# Tuning an antibody against a LysR family regulator

The target is a LysR family transcriptional regulator from Arcobacteraceae, possibly just one domain of it. The binding site spans a largely helical stretch and a nearby strand and loop.

Target sequence: MDSNLLKVFVEVANEKSISKGALNLGFAQSNVTSRIQQLEKSLGVSLFHRVPKGVILTTEGEKLYSYAVKIVKKLNLQIMKCKI

The binder is an antibody Fv with heavy (HC) and light (LC) chains, each numbered sequentially. Residues without a chain label belong to the target.

Starting design: VH: EVQLQQSGTVLARPGTSVKMSCKASGYTYTDYFIHWVKQRPGQGLEWIGSILMDDGKTNYKQKFKGKAKLTAVTSASTAYMEVNSLTNEDSAVYYCTRLLDDTLTSYWGQGTLVTVSA VL: DIQMTQTTSSLSASLGDRVTIGCRASQDIYNLLNWYQQKPDGAVRLLIYYADRLSSGVPSRFSGSGSGTHFSLTISNLEQEDIGTYFCHQEYSAPTTFGSGTKLEIK

Structure prediction before any mutation:
């Protein structure tokens, strides 16, 4: 599981929007869509429901979100430890 | 079916401004960008910027900051672009487009021709 | 900004030919490259997305390949309706950028 895919997933989930997630990450929208699709394919589940104003997490997405936040936090802590 | 309808041809004098429109139809989501693309006669396509239809947030290519202004009326599914301080270099066809979105489709307006002449 | 280079500005080919149009990115854009066709009347349509995926309604004689920084569009069995200008387009990051275009003429 690529940690960059989880960072994208967390950002989209936090914003409830693929478009706003893309703006915050500096990516084009189709890049973010591709990364979400890669993550969904690797897990074999859908992570978001489409709604008129953006996205909301599926049941599987909610489970992944709590885990993904922890993974992203642990990676950031490791990066901080590697910097003096 | 999604369609983007752009406003008609504009003949303008140097130093004035033009405001053109792009009306989207056949789409119920508001979480999408409208992008604006410039094409001078005989030239390629140049991205100007984008506006998020949901909340009106914009992103511009640096050279167009202050030159182009993107706005939207979300309830009317209509995006606008105003180009100020017109010169001959602004004579172009201007397209609005939904570039590749999360449905993996792309839609283009028919273009608005702007001609700037004394 | 990511620069997209199409070194061939125009090419001329015969009906039934196979043509290949190249495109290079100034940095790694993975597979986040599109190909657009602009008809002589100005109409633009998406041909290829994610480097090699065929857009809906596009004939299978169009194909894309490449990843990273080098990409190509191939048109097999060239038809009269294929006259136009072909643009590569990166959608890795904003500002998204187009190549300068390759004009295809049928001789």
């Amino acid at each position: 599981m690529d940690s960059n895919l989880l960072k994208v997933f967390v950002e989209v989930a936090n914003e409830k929007s693929i478009s706003k997630g893309a703006l915050n990450l500096g990516f084009a929208q189709s890049n973010v869509t591709s990364r979400i699709q890669q993550l969904e394919k690797s897990l074999g589940v859908s992570l978001f429901h489409r709604v008129p104003k953006g996205v909301i997490l599926t049941t599987e997405g909610e489970k992944l979100y709590s885990y993904a936040v922890k993974i992203v936090k642990k990676l950031n802590l490791q990066i901080m430890k590697c910097k003096i | 079916e999604v369609q983007l309808q752009q406003s008609g041809t504009v003949l303008a004098r140097p130093g004035t401004s033009v405001k053109m429109s792009c009306k989207a139809s056949g789409y119920t989501y508001t979480d999408y960008f409208i992008h604006w693309v410039k094409q001078r006669p005989g030239q390629g396509l140049e991205w100007i910027g984008s506006i998020l239809m949901d909340d009106g947030k914009t992103n511009y290519k640096q050279k167009f900051k202050g030159k182009a202004k993107l706005t939207a009326v979300t309830s009317a599914s209509t995006a606008y672009m105003e180009v100020n301080s017109l010169t001959n270099e602004d004579s172009a066809v201007y397209y609005c487009t939904r570039l590749l979105d999360d449905t993996l489709t792309s839609y283009w307006g028919q273009g608005t021709l702007v001609t700037v002449s004394a | 900004d990511i620069q997209m280079t199409q070194t061939t500005s125009s090419l001329s080919a015969s009906l039934g030919d196979r043509v290949t149009i190249g495109c290079r990115a100034s940095q790694d854009i993975y597979n986040l490259l599109n190909w657009y066709q602009q008809k002589p009347d100005g109409a633009v349509r998406l041909l290829i997305y994610y480097a090699d995926r065929l857009s809906s309604g596009v004939p299978s004689r169009f194909s894309g390949s490449g990843s990273g920084t080098h990409f190509s569009l191939t048109i097999s069995n060239l038809e009269q309706e294929d006259i136009g200008t072909y643009f590569c387009h990166q959608e890795y990051s904003a500002p998204t950028t187009f190549g300068s275009g390759t004009k295809l003429e049928i001789k």

Every structure and binding outcome here is computed, with no measured affinity behind it.

## Round 1: HC Asp31His, HC Asp55Trp, HC Asp102Gln, LC Tyr92Met

HC Asp31 hydrogen-bonds to Ser17 and Ser19, HC Asp55 grazes Lys20, and HC Asp102 salt-bridges Arg50. LC Tyr92 rests on Phe27. Do these substitutions reduce predicted affinity?

Result: Yes, it seems to fall sharply. No reliable pose emerges, though losing so much polar pairing is a plausible cause.

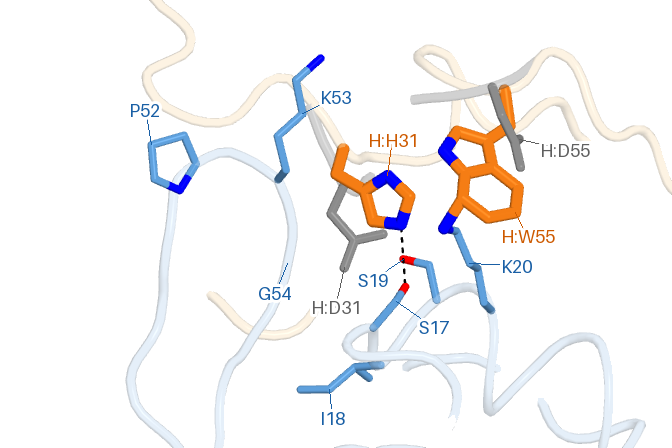
HC Asp31His and HC Asp55Trp near Ser17, Ser19 and Lys20, with old side chains gray, new ones orange and target residues blue. Only one of the repeated predictions is pictured each time, with dashes for its possible hydrogen bonds; the text follows the consensus of the predictions, so the two can differ.

## Round 2: HC Tyr29Leu, LC Tyr92Ile, LC Ser93Leu

HC Tyr29 lies against Arg50 and Pro52. LC Tyr92 adds backbone hydrogen bonds with Ala28 and Asn31 to its Phe27 contact, while LC Ser93 skims that loop. Is modelled binding impaired?

Result: Yes, impaired. HC Leu29 keeps only Pro52, and LC Ile92 only Asn31. LC Leu93 reaches Phe27, apparently without compensating.

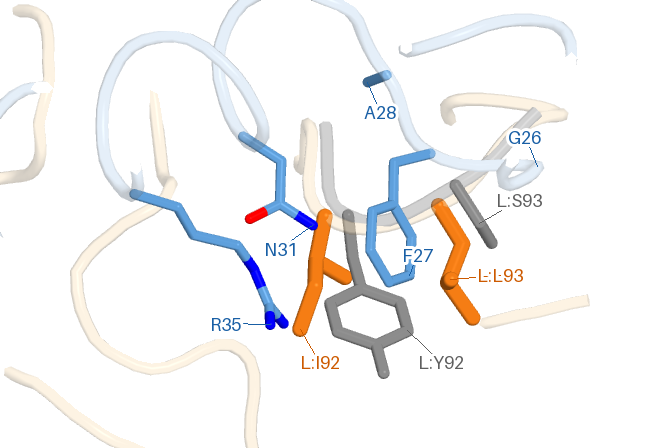
LC Tyr92Ile and LC Ser93Leu beside Phe27, Ala28 and Asn31.

## Round 3: HC Thr30Val, HC Leu104Gly, LC Glu91Asp, LC Ser93Asp

HC Thr30 brushes Pro52, HC Leu104 brushes Thr33 and Gln37, and LC Ser93 skims Phe27's loop. LC Glu91 hydrogen-bonds to Ser30. Is predicted binding up, down or flat?

Result: Up, making this the current lead. HC Val30 contacts Lys53, and LC Asp91 keeps the Ser30 bond. New backbone hydrogen bonds join HC Val30 to Pro52 and LC Ala94 to Gly26, perhaps securing both target loops.

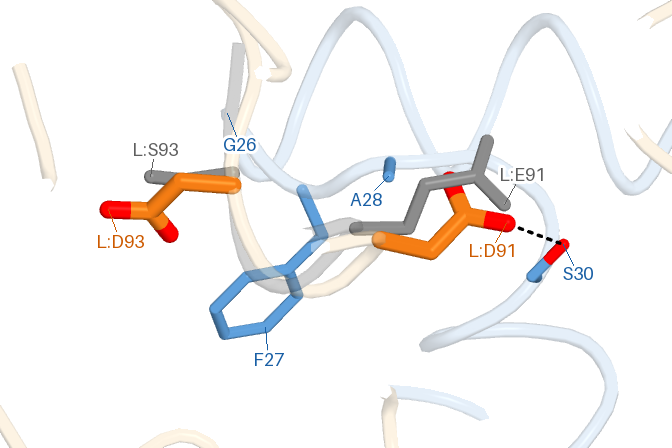
LC Glu91Asp and LC Ser93Asp near Gly26, Phe27, Ala28 and Ser30.

## Round 4: HC Asp31Tyr, HC Leu52Ile, LC Leu32Ile, LC Tyr92Leu

HC Asp31 bonds to Ser17 and Ser19, and HC Leu52 meets Ser19 and Lys20. LC Leu32 touches Asn31, and LC Tyr92 covers Phe27. Is the binder expected to attach better?

Result: No, far less well. Both isoleucines find contacts, but HC Tyr31 loses the serine bonds and LC Leu92 loses Phe27. Extra packing probably cannot replace a carboxylate accepting hydrogen bonds from hydroxyls.

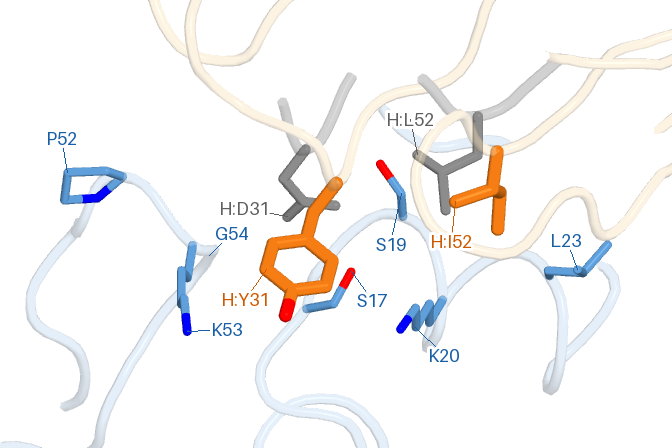
HC Asp31Tyr and HC Leu52Ile around Ser17, Ser19, Lys20 and Leu23.

## Round 5: HC Val30Thr, HC Lys57Ile, LC Asp91His, LC Pro95Leu

HC Val30 holds Pro52 and Lys53, HC Lys57 leans on Leu23, and LC Asp91 bonds to Ser30. LC Pro95 has no lasting contact. Does computed affinity drop?

Result: No, it seems steady, and the lead stays. The Pro52, Leu23 and Ser30 interactions all survive, suggesting these positions have some latitude.

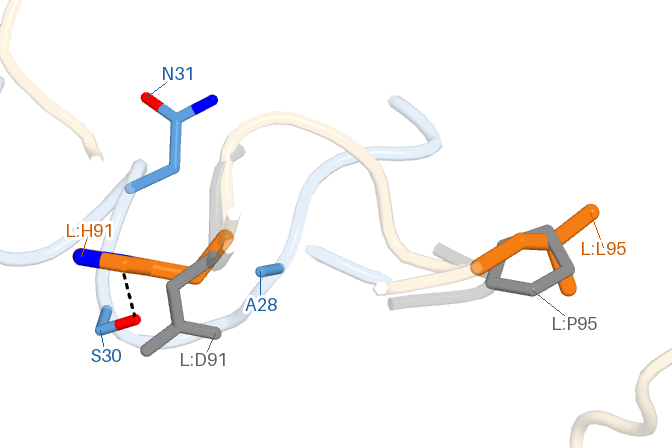
LC Asp91His and LC Pro95Leu with Ala28, Ser30 and Asn31.

## Round 6: HC Val30Phe, LC Tyr50Trp, LC Asp91Gly

HC Val30 bonds to Pro52's backbone, LC Tyr50 grazes the helix around Ser34, and LC Asp91 bonds to Ser30. Does predicted binding suffer?

Result: Yes, it weakens. LC Trp50 settles against Thr33, Ser34 and Gln37, but HC Phe30 loses the Pro52 bond and LC Gly91 offers only backbone bonds. Those losses may outweigh the larger ring's packing.

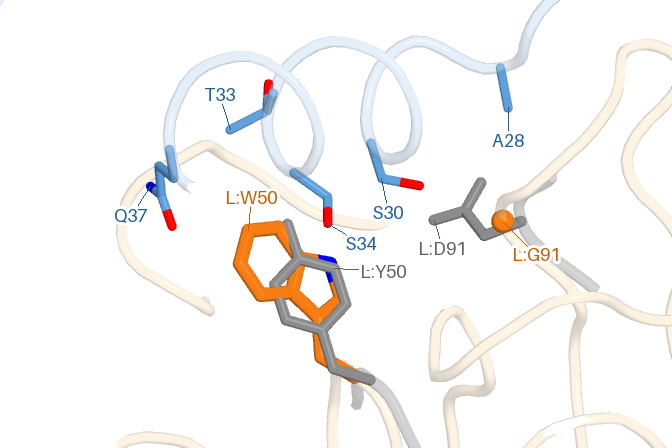
LC Tyr50Trp and LC Asp91Gly along Ser30, Thr33, Ser34 and Gln37.

## Round 7: HC Tyr29Asn, HC Ser106Ala, LC Asp93Ser

HC Tyr29 now touches just Pro52, HC Ser106 has no stable contact, and LC Asp93 skims Phe27's loop. Up, down or flat for modelled binding?

Result: Up, and this becomes the current lead. The substituted positions keep similar contacts, so any benefit may be indirect: HC Leu100 regains Ser30, and LC Tyr50 re-engages Ser30 and Ser34.

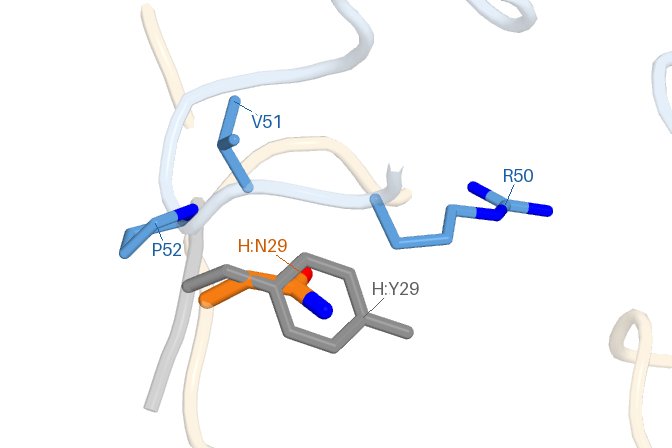
HC Tyr29Asn beside Arg50, Val51 and Pro52.

## Round 8: HC Leu52Tyr, HC Lys57Ala, HC Thr103Asn, LC Leu32Asp

HC Leu52 rests on Lys20, HC Lys57 on Leu23 and LC Leu32 on Asn31. HC Thr103 makes no regular contact. Should the binder now attach better?

Result: No, it is predicted to attach much less well, and no trustworthy pose is found. Three packing side chains change size or charge together, leaving the culprit unclear.

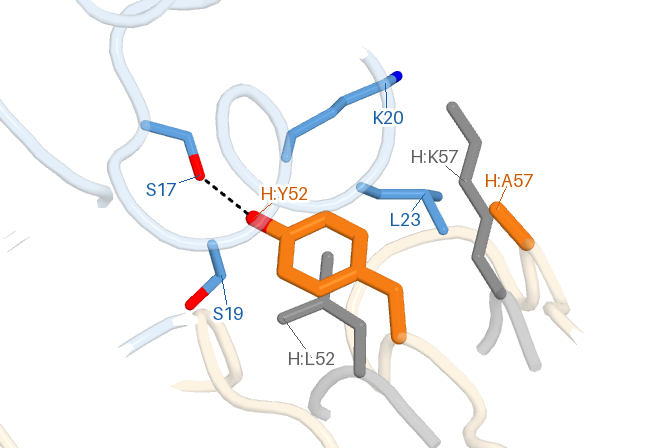
HC Leu52Tyr and HC Lys57Ala near Ser19, Lys20 and Leu23.

## Round 9: HC Leu52Phe, HC Asp102Asn, LC Tyr92Thr

HC Leu52 contacts Lys20, HC Asp102 pairs with Arg50, and LC Tyr92 covers Phe27. Is predicted affinity reduced?

Result: Yes, steeply, again without a dependable pose. Neutral asparagine cannot form the salt bridge, threonine lacks a ring, and phenylalanine may crowd Lys20. Any could contribute.

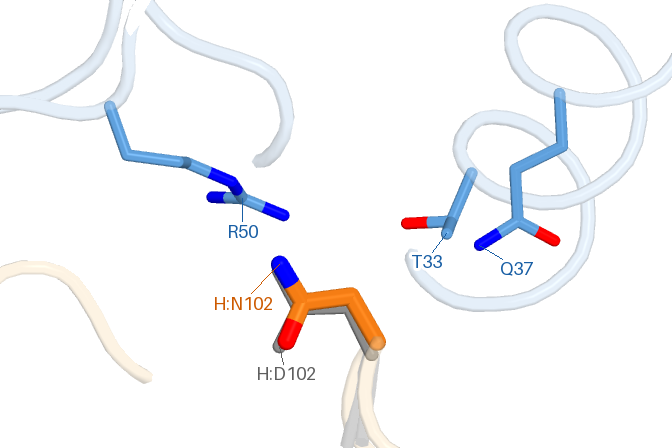
HC Asp102Asn, laid onto the earlier design's pose, near Thr33, Gln37 and Arg50.

## Round 10: HC Thr28Tyr, HC Asn59Thr, LC Tyr92Ala

HC Thr28 grazes Pro52, HC Asn59 has no steady partner, and LC Tyr92 engages Phe27, Ala28 and Asn31. Is computed binding impaired?

Result: Yes, severely. Both HC positions remain marginal, while LC Ala92 keeps only its backbone bond to Asn31. The missing ring is the likeliest explanation.

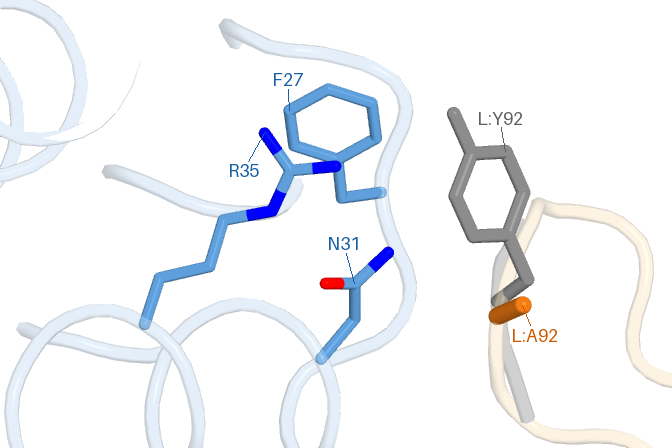
LC Tyr92Ala beside Phe27, Asn31 and Arg35.

## Round 11: LC Ser55Ala, LC Ser93Asp, LC Pro95Leu

LC Ser55 and LC Pro95 make no lasting contact, and LC Ser93 only skims Phe27's loop. Does predicted binding go up, down or stay flat?

Result: Up, giving a new current lead. None of the three gains contacts, but neighboring LC Ala94 packs against Gly26 and bonds to its backbone. The LC loop may be seated better.

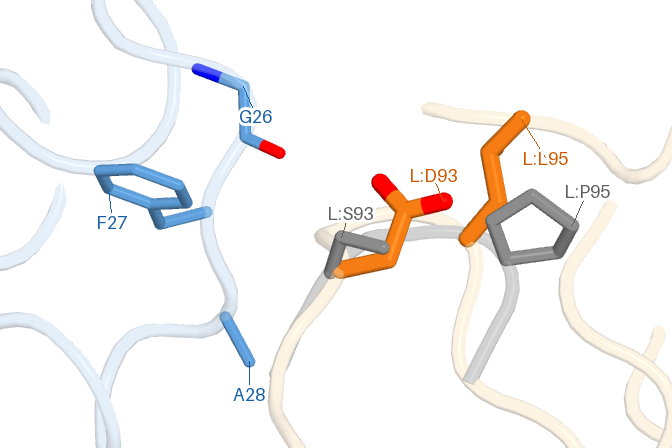
LC Ser93Asp and LC Pro95Leu near Gly26, Phe27 and Ala28.

## Round 12: HC Phe33Leu, HC Arg98Lys, LC Asp91Thr

HC Phe33 spans Ser19, Leu23 and Gln29, and HC Arg98 has no consistent contact. LC Asp91 touches Ala28 and bonds to Ser30. Does the binder attach better in the model?

Result: No, less well. LC Thr91 still bonds to Ser30 but leaves Ala28, and HC Leu33 hardly reaches the target. That patch probably needs a broader side chain.

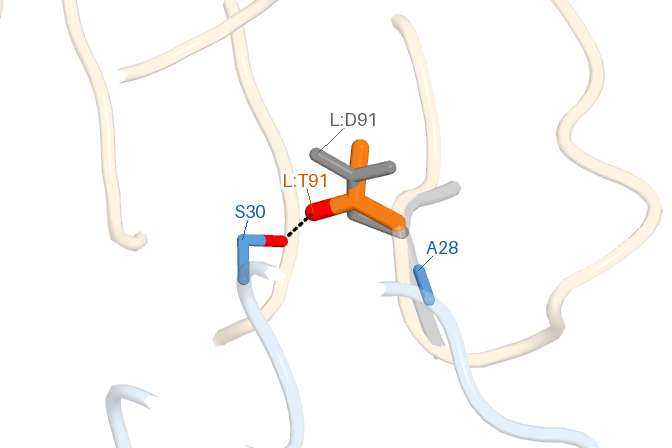
LC Asp91Thr beside Ala28 and Ser30.

## Round 13: HC Val30Ala, HC Leu100Phe, LC Tyr50Ile

HC Val30 holds Pro52 and Lys53, and HC Leu100 touches Ser30. LC Tyr50 bonds to Ser30's backbone and lies on Ser34. Does predicted affinity decrease?

Result: Yes, greatly. HC Phe100 keeps Ser30, but HC Ala30 and LC Ile50 both disengage, probably because they are too short to reach.

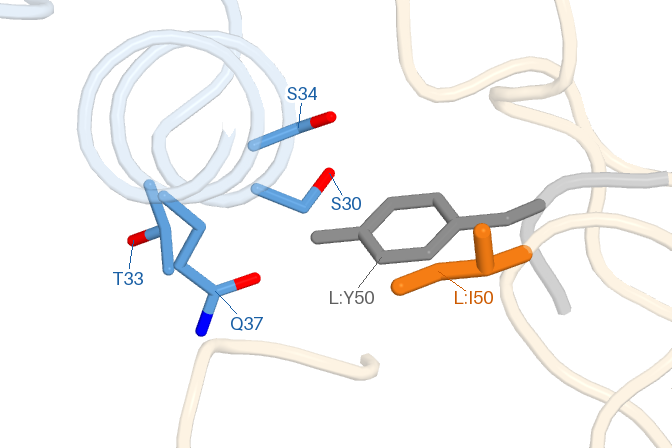
LC Tyr50Ile near Ser30, Thr33, Ser34 and Gln37.

## Round 14: HC Thr28Ile, LC Leu32Ile, LC Asp93Leu

HC Thr28 brushes Pro52, LC Leu32 meets Asn31, and LC Asp93 skims Phe27's loop. Is modelled binding harmed?

Result: No, it is preserved, and the lead is unchanged. The isoleucines mirror the old contacts, and LC Leu93 adds packing on Phe27 without evident benefit.

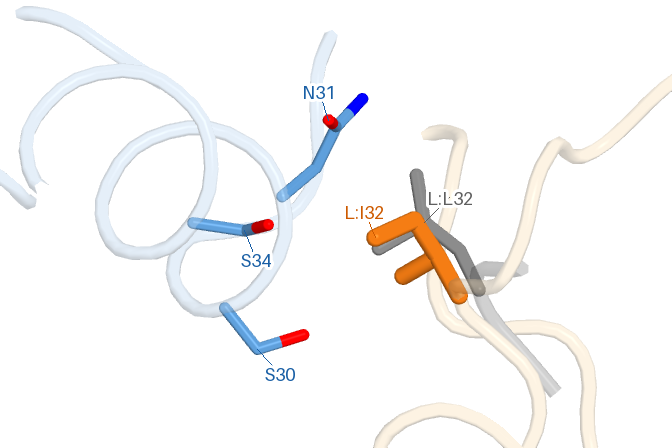
LC Leu32Ile near Ser30, Asn31 and Ser34.

## Round 15: HC Asp55Gly, LC Asp91Asn, LC Tyr92Glu

HC Asp55 grazes Lys20, LC Asp91 bonds to Ser30, and LC Tyr92 covers Phe27. Predicted binding: up, down or flat?

Result: Far down. HC Gly55 loses touch, while LC Asn91 still bonds to Ser30. LC Glu92 keeps both backbone bonds but not Phe27, suggesting that the aromatic packing itself matters.

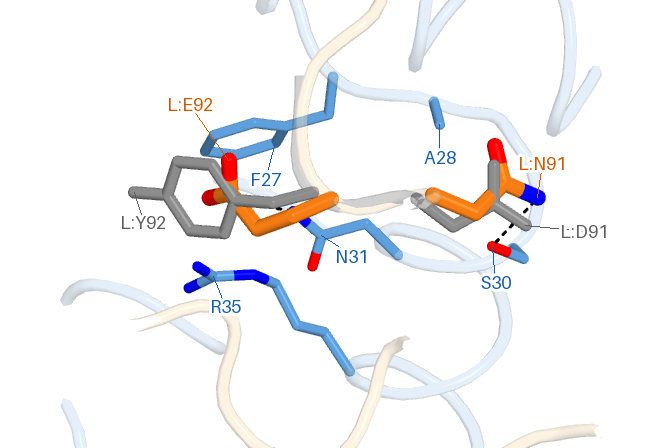
LC Tyr92Glu and LC Asp91Asn around Phe27, Ala28, Ser30 and Asn31.

## What this target wants

The best design comes from round 11 and carries HC Tyr29Asn, Thr30Val, Leu104Gly and Ser106Ala, plus LC Ser55Ala, Glu91Asp, Ser93Asp and Pro95Leu. It is predicted to bind far better than the start, with a moderately confident interface.

Final design: VH: EVQLQQSGTVLARPGTSVKMSCKASGYTNVDYFIHWVKQRPGQGLEWIGSILMDDGKTNYKQKFKGKAKLTAVTSASTAYMEVNSLTNEDSAVYYCTRLLDDTGTAYWGQGTLVTVSA VL: DIQMTQTTSSLSASLGDRVTIGCRASQDIYNLLNWYQQKPDGAVRLLIYYADRLASGVPSRFSGSGSGTHFSLTISNLEQEDIGTYFCHQDYDALTTFGSGTKLEIK

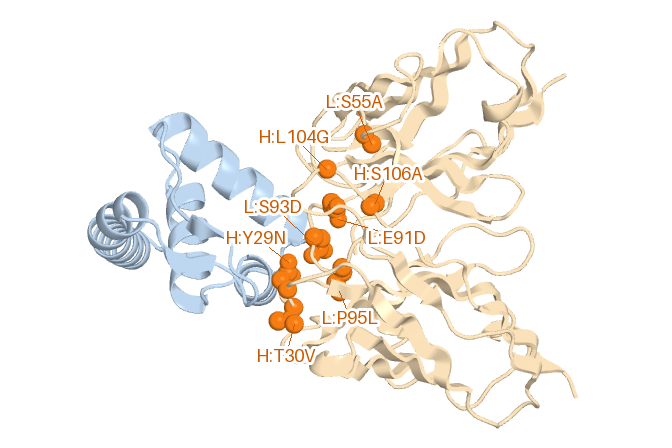
The final complex, with the target pale blue, the binder pale orange and side chains that differ from the start as orange spheres.

No substitution was tested alone, so these preferences are inferences. The predictions favor aromatics at three places: LC Tyr92 on Phe27, HC Phe33 across Ser19, Leu23 and Gln29, and LC Tyr50 by Ser30 and Ser34. Every design replacing LC Tyr92 fares worse.

They also favor carboxylates facing hydroxyls and positive charges: HC Asp31 at Ser17 and Ser19, HC Asp102 at Arg50, and the unaltered HC Asp54 at Lys20 and Lys53. LC 91 suits aspartate or histidine bonding to Ser30.

Medium-sized side chains fit elsewhere: valine or threonine at HC 30, leucine at HC 52, and leucine or isoleucine at LC 32. Backbone bonds to Pro52 and Gly26 appear worth preserving, while LC 93 is permissive. The predictions argue against trading away the contacting rings, neutralizing HC Asp31 or HC Asp102, or putting aromatics at HC 30 or HC 52.